The target is an archaeal SET domain-containing protein.

Target sequence: MPDIVVKKSRISGIGVFAARDFKEGDIVLKWDTGYILTKAEFEKMTREDKRYITFFDKKYVFMQPPERYVNHSCNPNTIGKDFCDVANKDISKGEEITSDYSDYADEDLNFECRCKGKSCKGFVKYQAPKDNI

Starting nanobody, numbered sequentially like the target: DVQLVESGGGLVQPGGSLRLSCAASGDYLRLSIIGWYRQAPGKQRELVATILKAGVTHYADSVKGRFTISRDNAKNTVYLQMNSLRPEDTAVYYCNAEYRTSGGGAAEYWGQGTLVTVSS

This is the structural model for those sequences.
Amino acid sequence: MPDIVVKKSRISGIGVFAARDFKEGDIVLKWDTGYILTKAEFEKMTREDKRYITFFDKKYVFMQPPERYVNHSCNPNTIGKDFCDVANKDISKGEEITSDYSDYADEDLNFECRCKGKSCKGFVKYQAPKDNI
Amino acid sequence: DVQLVESGGGLVQPGGSLRLSCAASGDYLRLSIIGWYRQAPGKQRELVATILKAGVTHYADSVKGRFTISRDNAKNTVYLQMNSLRPEDTAVYYCNAEYRTSGGGAAEYWGQGTLVTVSS
């Protein structure tokens, strides 16, 4: 009885899609928080490997399937709450589930964006705060 | 394009050991995370272990302390050392690999699987 399905995305690679309707405020995905890295462990990782780490509530979460397959959108349909992807608007069955990656990064972001949102410039540039100790 | 070929499966007695290998061909250097999954008859496929490029690992609770994943980048190969095997470890074991596309999403590849049977 799945709430979501993983399949090929028109945004990028594979993506997470709604397998049923969601209302604003519904939990779409609950993250597996079984593996939290320290900041020191995170800083030793390669830039490529850091793409699997979500920074949320001062914790570095090593994201697991299926939640790590949620693609970026400049106009996402979820927001992070309590280590969950929560619908920030109504989501119909068949829609791709998206989040704004800049909400979860503790590193600079610079990548091509194909989300096709109204405000999307075709790229994401985000500078992470540099005053972390 | 990456192809994944598993080897090392077989029949083993409880308490025994096996080492699975996942040999990757093609664009190995693009792979960012490689892992092992398993599927027992009538059950859903489940994660066993993963390893990132930098060597960070994650294990399912059911295999912690018994299984070790490792990566040999010179040989484009990932290993799963399985010790203290139990009948409940009987499954087809699949290698999976991911890389990040230019648009930030994931692409994945699966091997065809190798059978591990733990039985007296």
């Amino acid at each position: 009885m799945p709430d979501i399905v993983v399949k090929k995305s028109r945004i990028s690679g594979i993506g997470v899609f709604a397998a049923r309707d969601f209302k604003e405020g519904d939990i779409v995905l609950k993250w597996d928080t079984g593996y939290i890295l320290t900041k020191a462990e995170f800083e030793k990782m390669t830039r490529e490997d850091k793409r699997y780490i979500t920074f949320f509530d001062k914790k570095y979460v090593f994201m697991q399937p299926p939640e790590r397959y949620v693609n970026h959108s400049c106009n996402p349909n979820t927001i992070g709450k309590d280590f969950c992807d929560v619908a920030n608007k109504d989501i119909s069955k068949g829609e791709e589930i998206t989040s704004d990656y800049s909400d979860y990064a503790d590193e600079d972001l610079n990548f091509e964006c194909r989300c096709k949102g109204k405000s999307c410039k075709g790229f994401v540039k985000y500078q992470a705060p540099k005053d972390n100790i | 394009d990456v192809q994944l070929v598993e080897s090392g499966g077989g029949l083993v007695q409880p308490g025994g050991s096996l080492r699975l290998s996942c040999a990757a061909s093609g664009d190995y250097l693009r792979l960012s995370i490689i892992g092992w999954y398993r599927q027992a008859p009538g059950k859903q496929r489940e994660l066993v272990a993963t390893i990132l490029k930098a060597g960070v690992t994650h294990y399912a609770d059911s295999v912690k302390g018994r299984f070790t994943i490792s990566r040999d980048n010179a040989k484009n190969t990932v290993y799963l050392q399985m010790n203290s095997l139990r009948p409940e470890d009987t499954a087809v074991y699949y290698c999976n690999a991911e890389y990040r596309t230019s648009g930030g999403g994931a692409a994945e590849y699966w091997g065809q699987g190798t059978l591990v049977t733990v039985s007296s």

All structures and effects on binding described here come from computation, not experiment.

## Variant 1: E98R+G104N

In the binder's CDR3, E98 forms a salt bridge with target R68 and both hydrogen-bonds to and packs against Y69. G104 only grazes target S12, R51 and Y101. For E98R+G104N, predicted binding is far lower. The model cannot place this variant reliably. An arginine facing target R68 would turn attraction into repulsion, though G104N may also contribute. The starting design remains the parent.

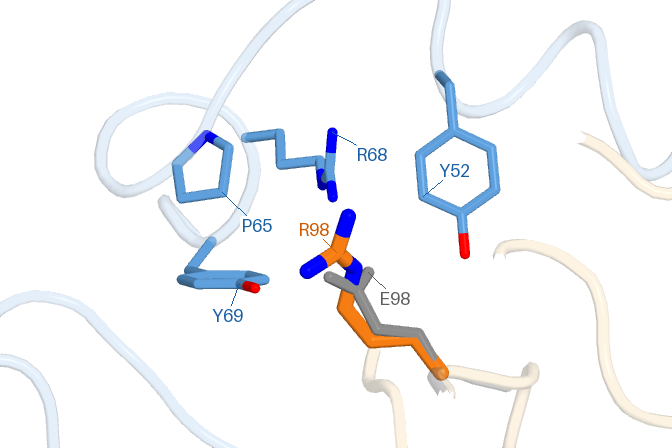
E98R, overlaid on the parent's pose near target Y52, R68 and Y69, with the old side chain gray, the new one orange and target residues blue. These views use one predicted model apiece and draw its polar contacts as dashes; only those that persist from model to model count as bonds in the text.

## Variant 2: I33L+A106I

Binder I33, in CDR1, lies against target Y52 and F62. A106, in CDR3, packs on target I14 and Y69 and shares a backbone hydrogen bond with I14. With I33L+A106I, the binder is predicted to grip the target better.

L33 keeps its partners and also reaches target R68. I106 retains the backbone bond while its side chain now meets target Y52, R68 and Y69. Fuller nonpolar packing around these residues probably helps, although the credit cannot be divided. This variant becomes the parent.

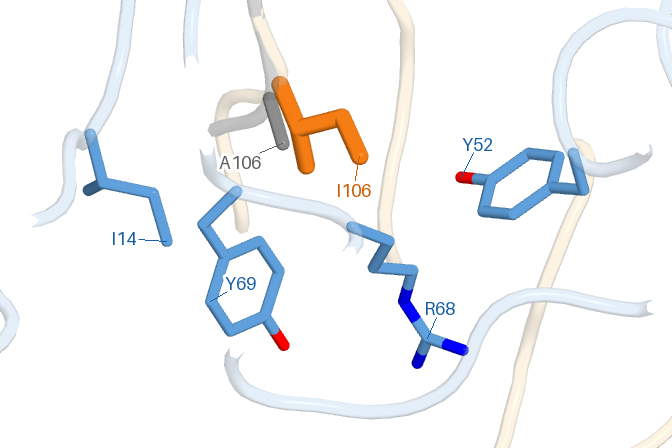
A106I among target I14, Y52, R68 and Y69.

## Variant 3: G104P+I106K

Binder G104 sits lightly against the target, while I106 packs on target Y52, R68 and Y69. When G104P+I106K goes into the binder, predicted affinity falls sharply. No dependable pose emerges. Proline may restrict a loop that needs glycine's flexibility, and lysine could bring positive charge near target R68. Neither is kept.

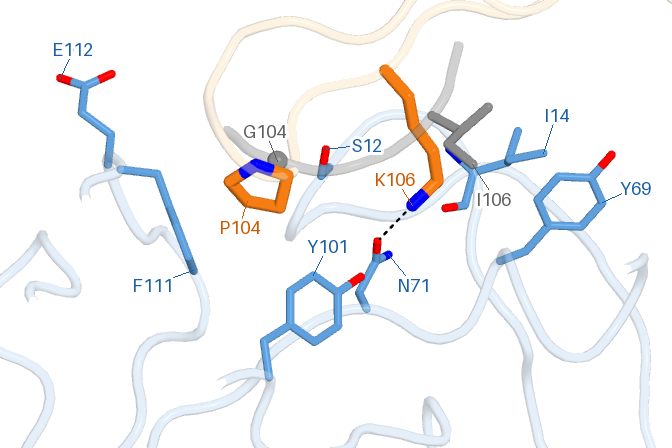
G104P+I106K, with target S12, I14, Y69, Y101 and nearby residues.

## Variant 4: A54S

Binder A54, in CDR2, hydrogen-bonds to target D49 through its backbone. A54S is worth a look because it improves modelled binding. Serine keeps that bond and adds one from its side chain to the same aspartate. A small hydroxyl donor suits a carboxylate already held close, which likely explains the gain even though binder L33 slips off target R68. S54 joins the parent.

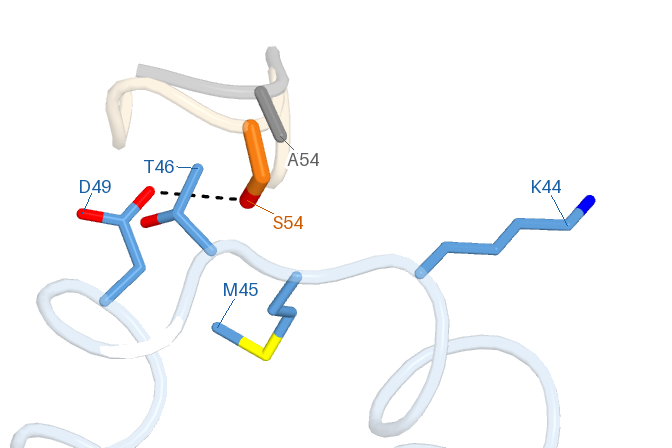
A54S beside target M45, T46 and D49.

## Variant 5: T50S+V56L

In the parent's CDR2, T50 only brushes target F62, while V56 packs against it. Here T50S+V56L raises predicted binding.

L56 spans target Y35 and F62, and S50 makes just a light contact with Q64. Binder L33 regains target R68, and the framework joins in, with binder Y37 hydrogen-bonding to target Y69 and binder L47 resting on P65. Leucine's longer reach across the aromatic surface is a plausible cause, but it is not tested alone. Both replacements are carried forward.

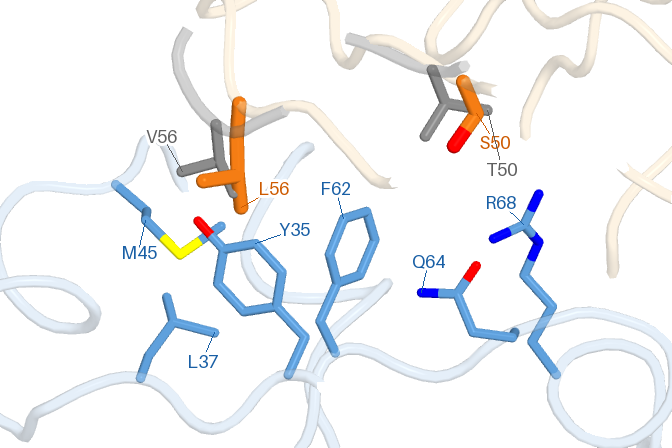
T50S+V56L, with target Y35, F62, Q64 and their neighbours.

## Variant 6: S32R+T101W

Binder S32, in CDR1, hydrogen-bonds to target E48 and packs on E48 and Y52. T101, in CDR3, hydrogen-bonds to target S12. For S32R+T101W, computed binding is much lower.

R32 gains a salt bridge with target D49, but binder K53 loses its own with E48. W101 gives up the S12 bond and merely skims the surface. The new charge pair apparently cannot repay the polar contacts lost, and the parent stands.

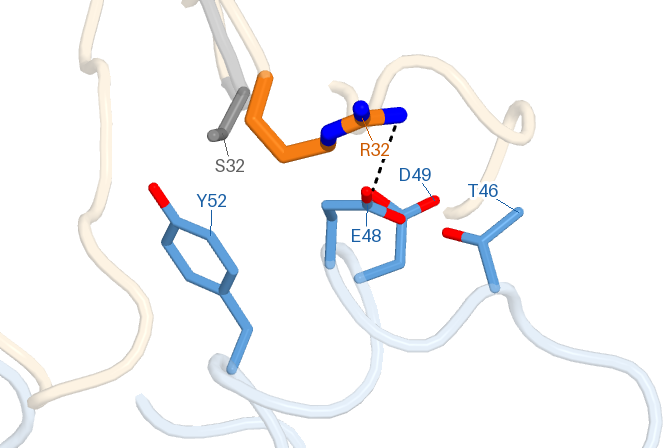
S32R near target E48, D49 and Y52.

## Variant 7: L33R

Binder L33 packs against target Y52, F62 and R68. With L33R, the modelled grip on the target is far worse. Arginine still touches Y52 and R68, but it leaves F62 and places its charge close to that of R68. The framework contacts of binder Y37 and L47 also disappear. Repulsion and poorer nonpolar packing are the likely causes, so L33 stays.

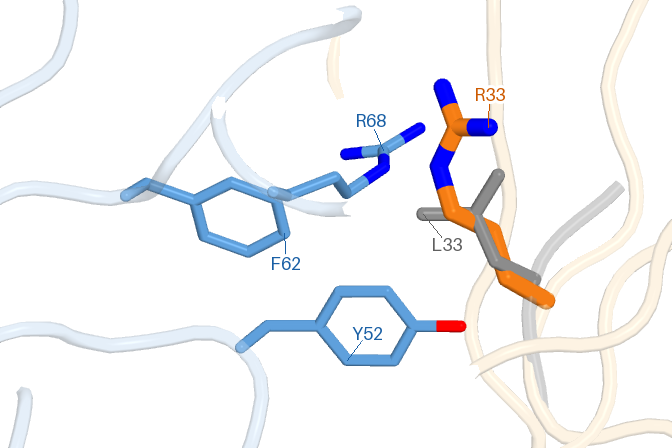
L33R with target Y52, F62 and R68.

## Variant 8: L52Y

Binder L52, in CDR2, rests on target D49, Y52 and F62. Putting L52Y into the binder makes predicted affinity drop steeply. The tyrosine keeps those partners and even hydrogen-bonds to target R68. However, binder L33 loses target F62 and R68, and binder Y37 loses its bond to Y69. The larger ring seems to disturb how its neighbours fit, and the parent keeps leucine.

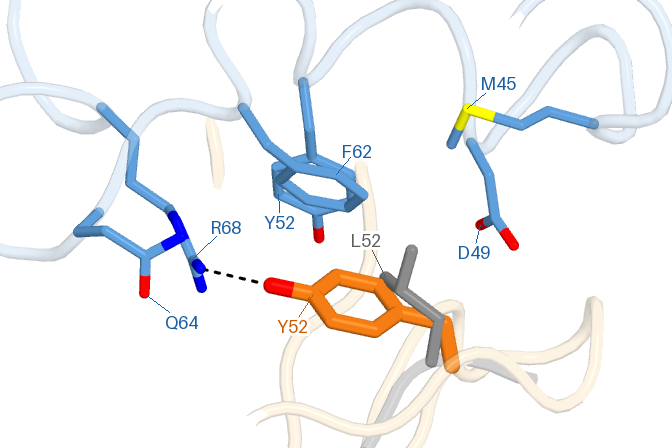
L52Y among target D49, Y52, F62 and R68.

## Variant 9: T57V+E98G

Binder T57, in CDR2, has only glancing contact with target Y35 and F62. In this parent, E98 hydrogen-bonds to target Y52 and Y69 and pairs with R68. T57V+E98G greatly impairs predicted binding. V57 remains peripheral, while G98 has no side chain to make the glutamate's bonds. That loss is the likelier cause, though the pair does not isolate it. Both are dropped.

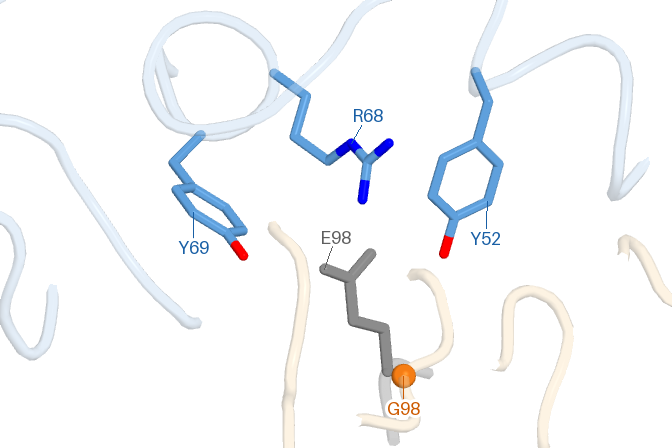
E98G opposite target Y52, R68 and Y69.

## Variant 10: E98L

This replacement changes only binder E98, the partner of target Y52, R68 and Y69. Here E98L lowers computed binding. Leucine stays near all of them but makes little contact, and it can form neither the salt bridge nor the hydrogen bonds. Together with the arginine and glycine variants, this suggests that the site needs the carboxylate and that bulk is no substitute. E98 is retained.

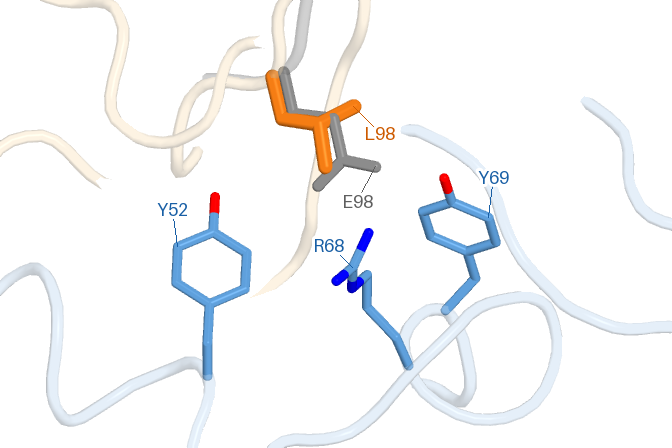
E98L facing target Y52, R68 and Y69.

## Variant 11: L31N+S102R

Binder L31, in CDR1, grazes target E48, and S102, in CDR3, grazes target F111 and E112. For L31N+S102R, binding is predicted to be far lower.

N31 has no stable contact, and R102 ends up near the like charge of target R114. Binder S32 and K53 also lose their bonds to target E48. Repulsion in CDR3, a disturbed CDR1 or both could be responsible. The parent is unchanged.

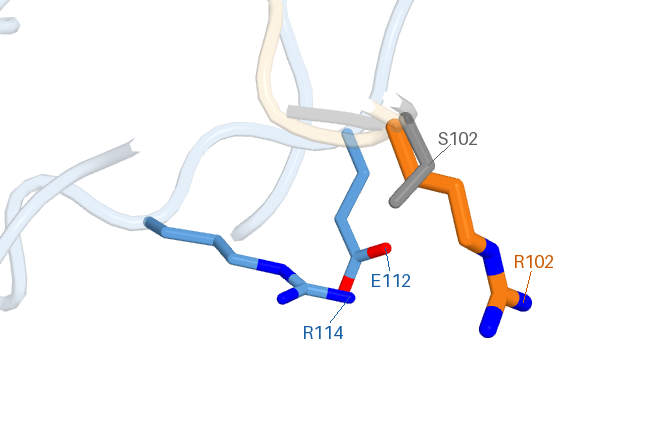
S102R near target E112 and R114.

## Variant 12: T101F+G103L

Binder T101 hydrogen-bonds to target S12, and G103 lies loosely over target S12, F111 and E112. With T101F+G103L, the binder is expected to hold the target much less well. L103 finds packing on target F111, but F101, like the earlier tryptophan, loses the S12 bond and makes little contact. This stretch of CDR3 may prefer small residues, though neither replacement is isolated. Neither is adopted.

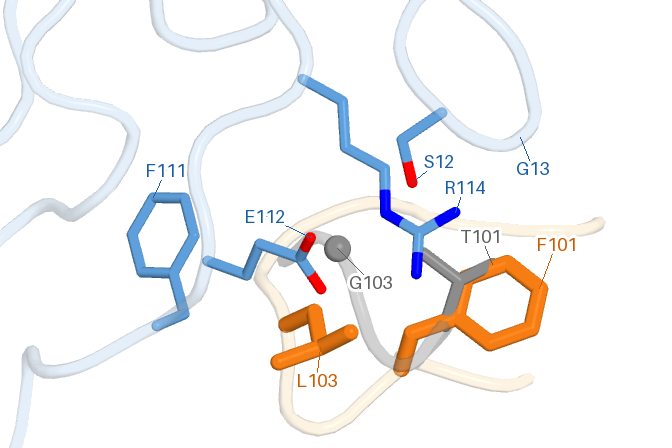
T101F+G103L, with target S12, G13, F111, E112 and R114.

## Variant 13: L52P+K53E

In CDR2, binder L52 packs on target D49, Y52 and F62, and K53 forms a salt bridge with target E48. When the binder takes L52P+K53E, modelled affinity falls.

Proline touches only D49, leaving both aromatic rings. E53 hydrogen-bonds to target T46, but it loses the salt bridge and sits close to the negative D49. Lost packing and reversed charge probably both count, and the parent keeps L52 and K53.

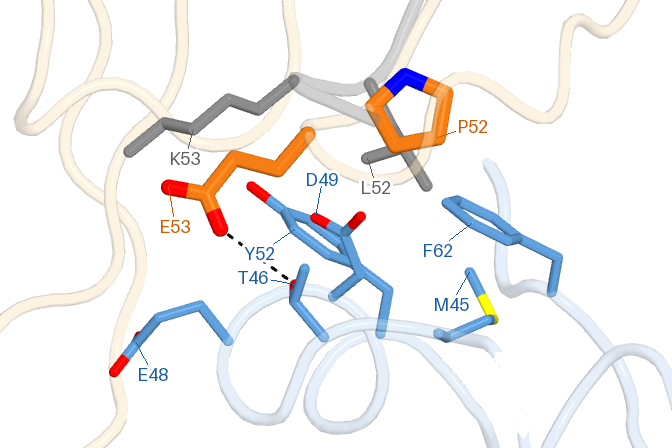
L52P+K53E, with target T46, E48, D49, Y52 and F62.

## Variant 14: L33K+L56W

Binder L33 contacts target Y52, F62 and R68, while L56 covers target Y35 and F62. L33K+L56W is predicted to impair binding severely.

K33 behaves like the earlier arginine, leaving F62 and bringing positive charge near R68. W56 trades target Y35 for L37 and M45 while keeping F62. Since L33R alone causes a large predicted loss, lysine may explain this one, which leaves tryptophan's own effect unresolved. The parent stands.

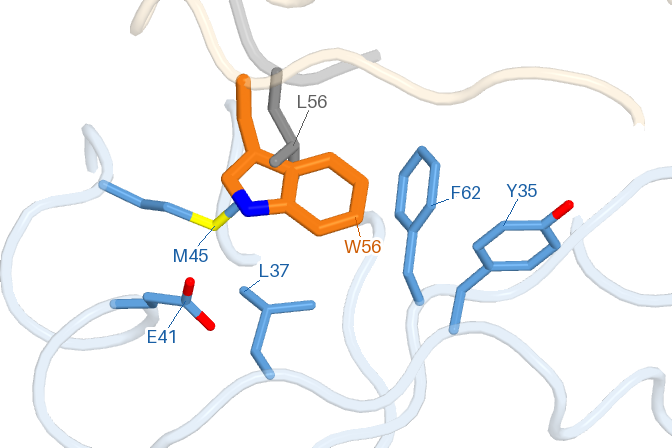
L56W among target Y35, L37, M45 and F62.

## Variant 15: L52I+G103L

Binder L52 sits on target D49, Y52 and F62, and G103 makes only faint contacts around target F111. Here L52I+G103L lowers predicted binding.

I52 keeps the same partners, and L103 packs on target R114. Elsewhere, binder L33 loses target F62 and binder I106 loses target Y52. Isoleucine's branching may unsettle this packing, but G103L could equally be responsible, and the contacts do not settle it. Neither is carried forward.

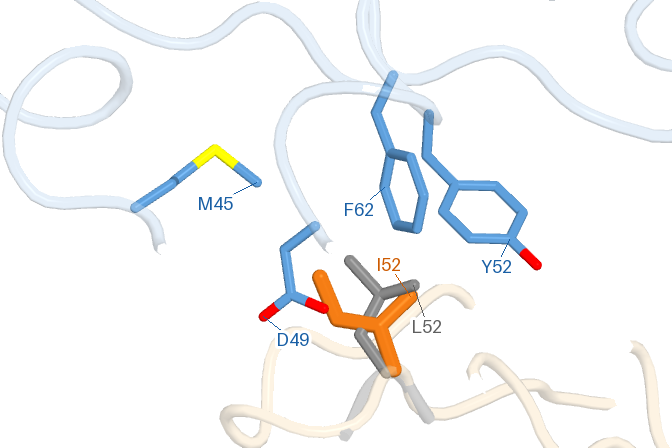
L52I with target M45, D49, Y52 and F62.

## What the target wants

The best design is variant 5, which carries I33L+T50S+A54S+V56L+A106I and is predicted to bind far better than the starting nanobody, with a confidently modelled interface.

Final sequence: DVQLVESGGGLVQPGGSLRLSCAASGDYLRLSLIGWYRQAPGKQRELVASILKSGLTHYADSVKGRFTISRDNAKNTVYLQMNSLRPEDTAVYYCNAEYRTSGGGIAEYWGQGTLVTVSS

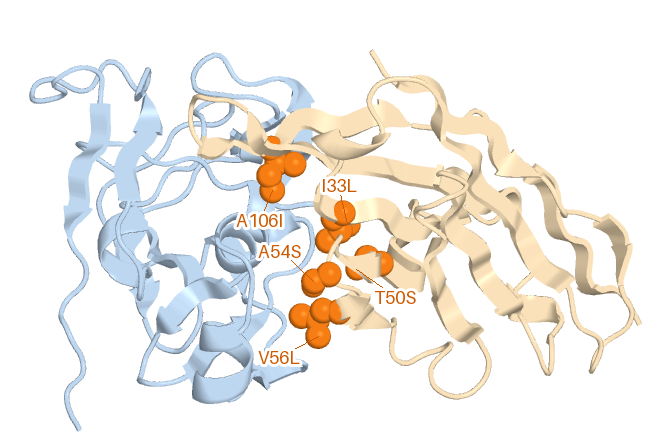
The final complex, with the target pale blue, the binder pale orange and side chains that differ from the start as orange spheres.

The predictions favor medium-sized aliphatic side chains over the target's aromatic surface of Y35, Y52, F62 and Y69. Binder L33, L52, L56 and I106 supply these, supported by H58 and by framework Y37 and L47. Position 52 appears particular about shape, since every variant that replaces its leucine fares worse in the models.

Around that packing, the predictions favor matched polar partners. Binder E98 provides a carboxylate for target R68, Y52 and Y69. Binder K53 and S32 engage target E48, and S54 offers a hydroxyl to target D49. In CDR3, T101 and the backbone of positions 104 to 106 hold target S12, I14 and R51, and small residues at 101 to 104 look safest, though those positions are only changed in pairs of replacements.

The models argue against positive charge near target R68 or R114, negative charge beside target E48 and D49, and aromatic bulk at binder positions 52 and 101. They also disfavor gaining a new contact at the expense of established ones nearby.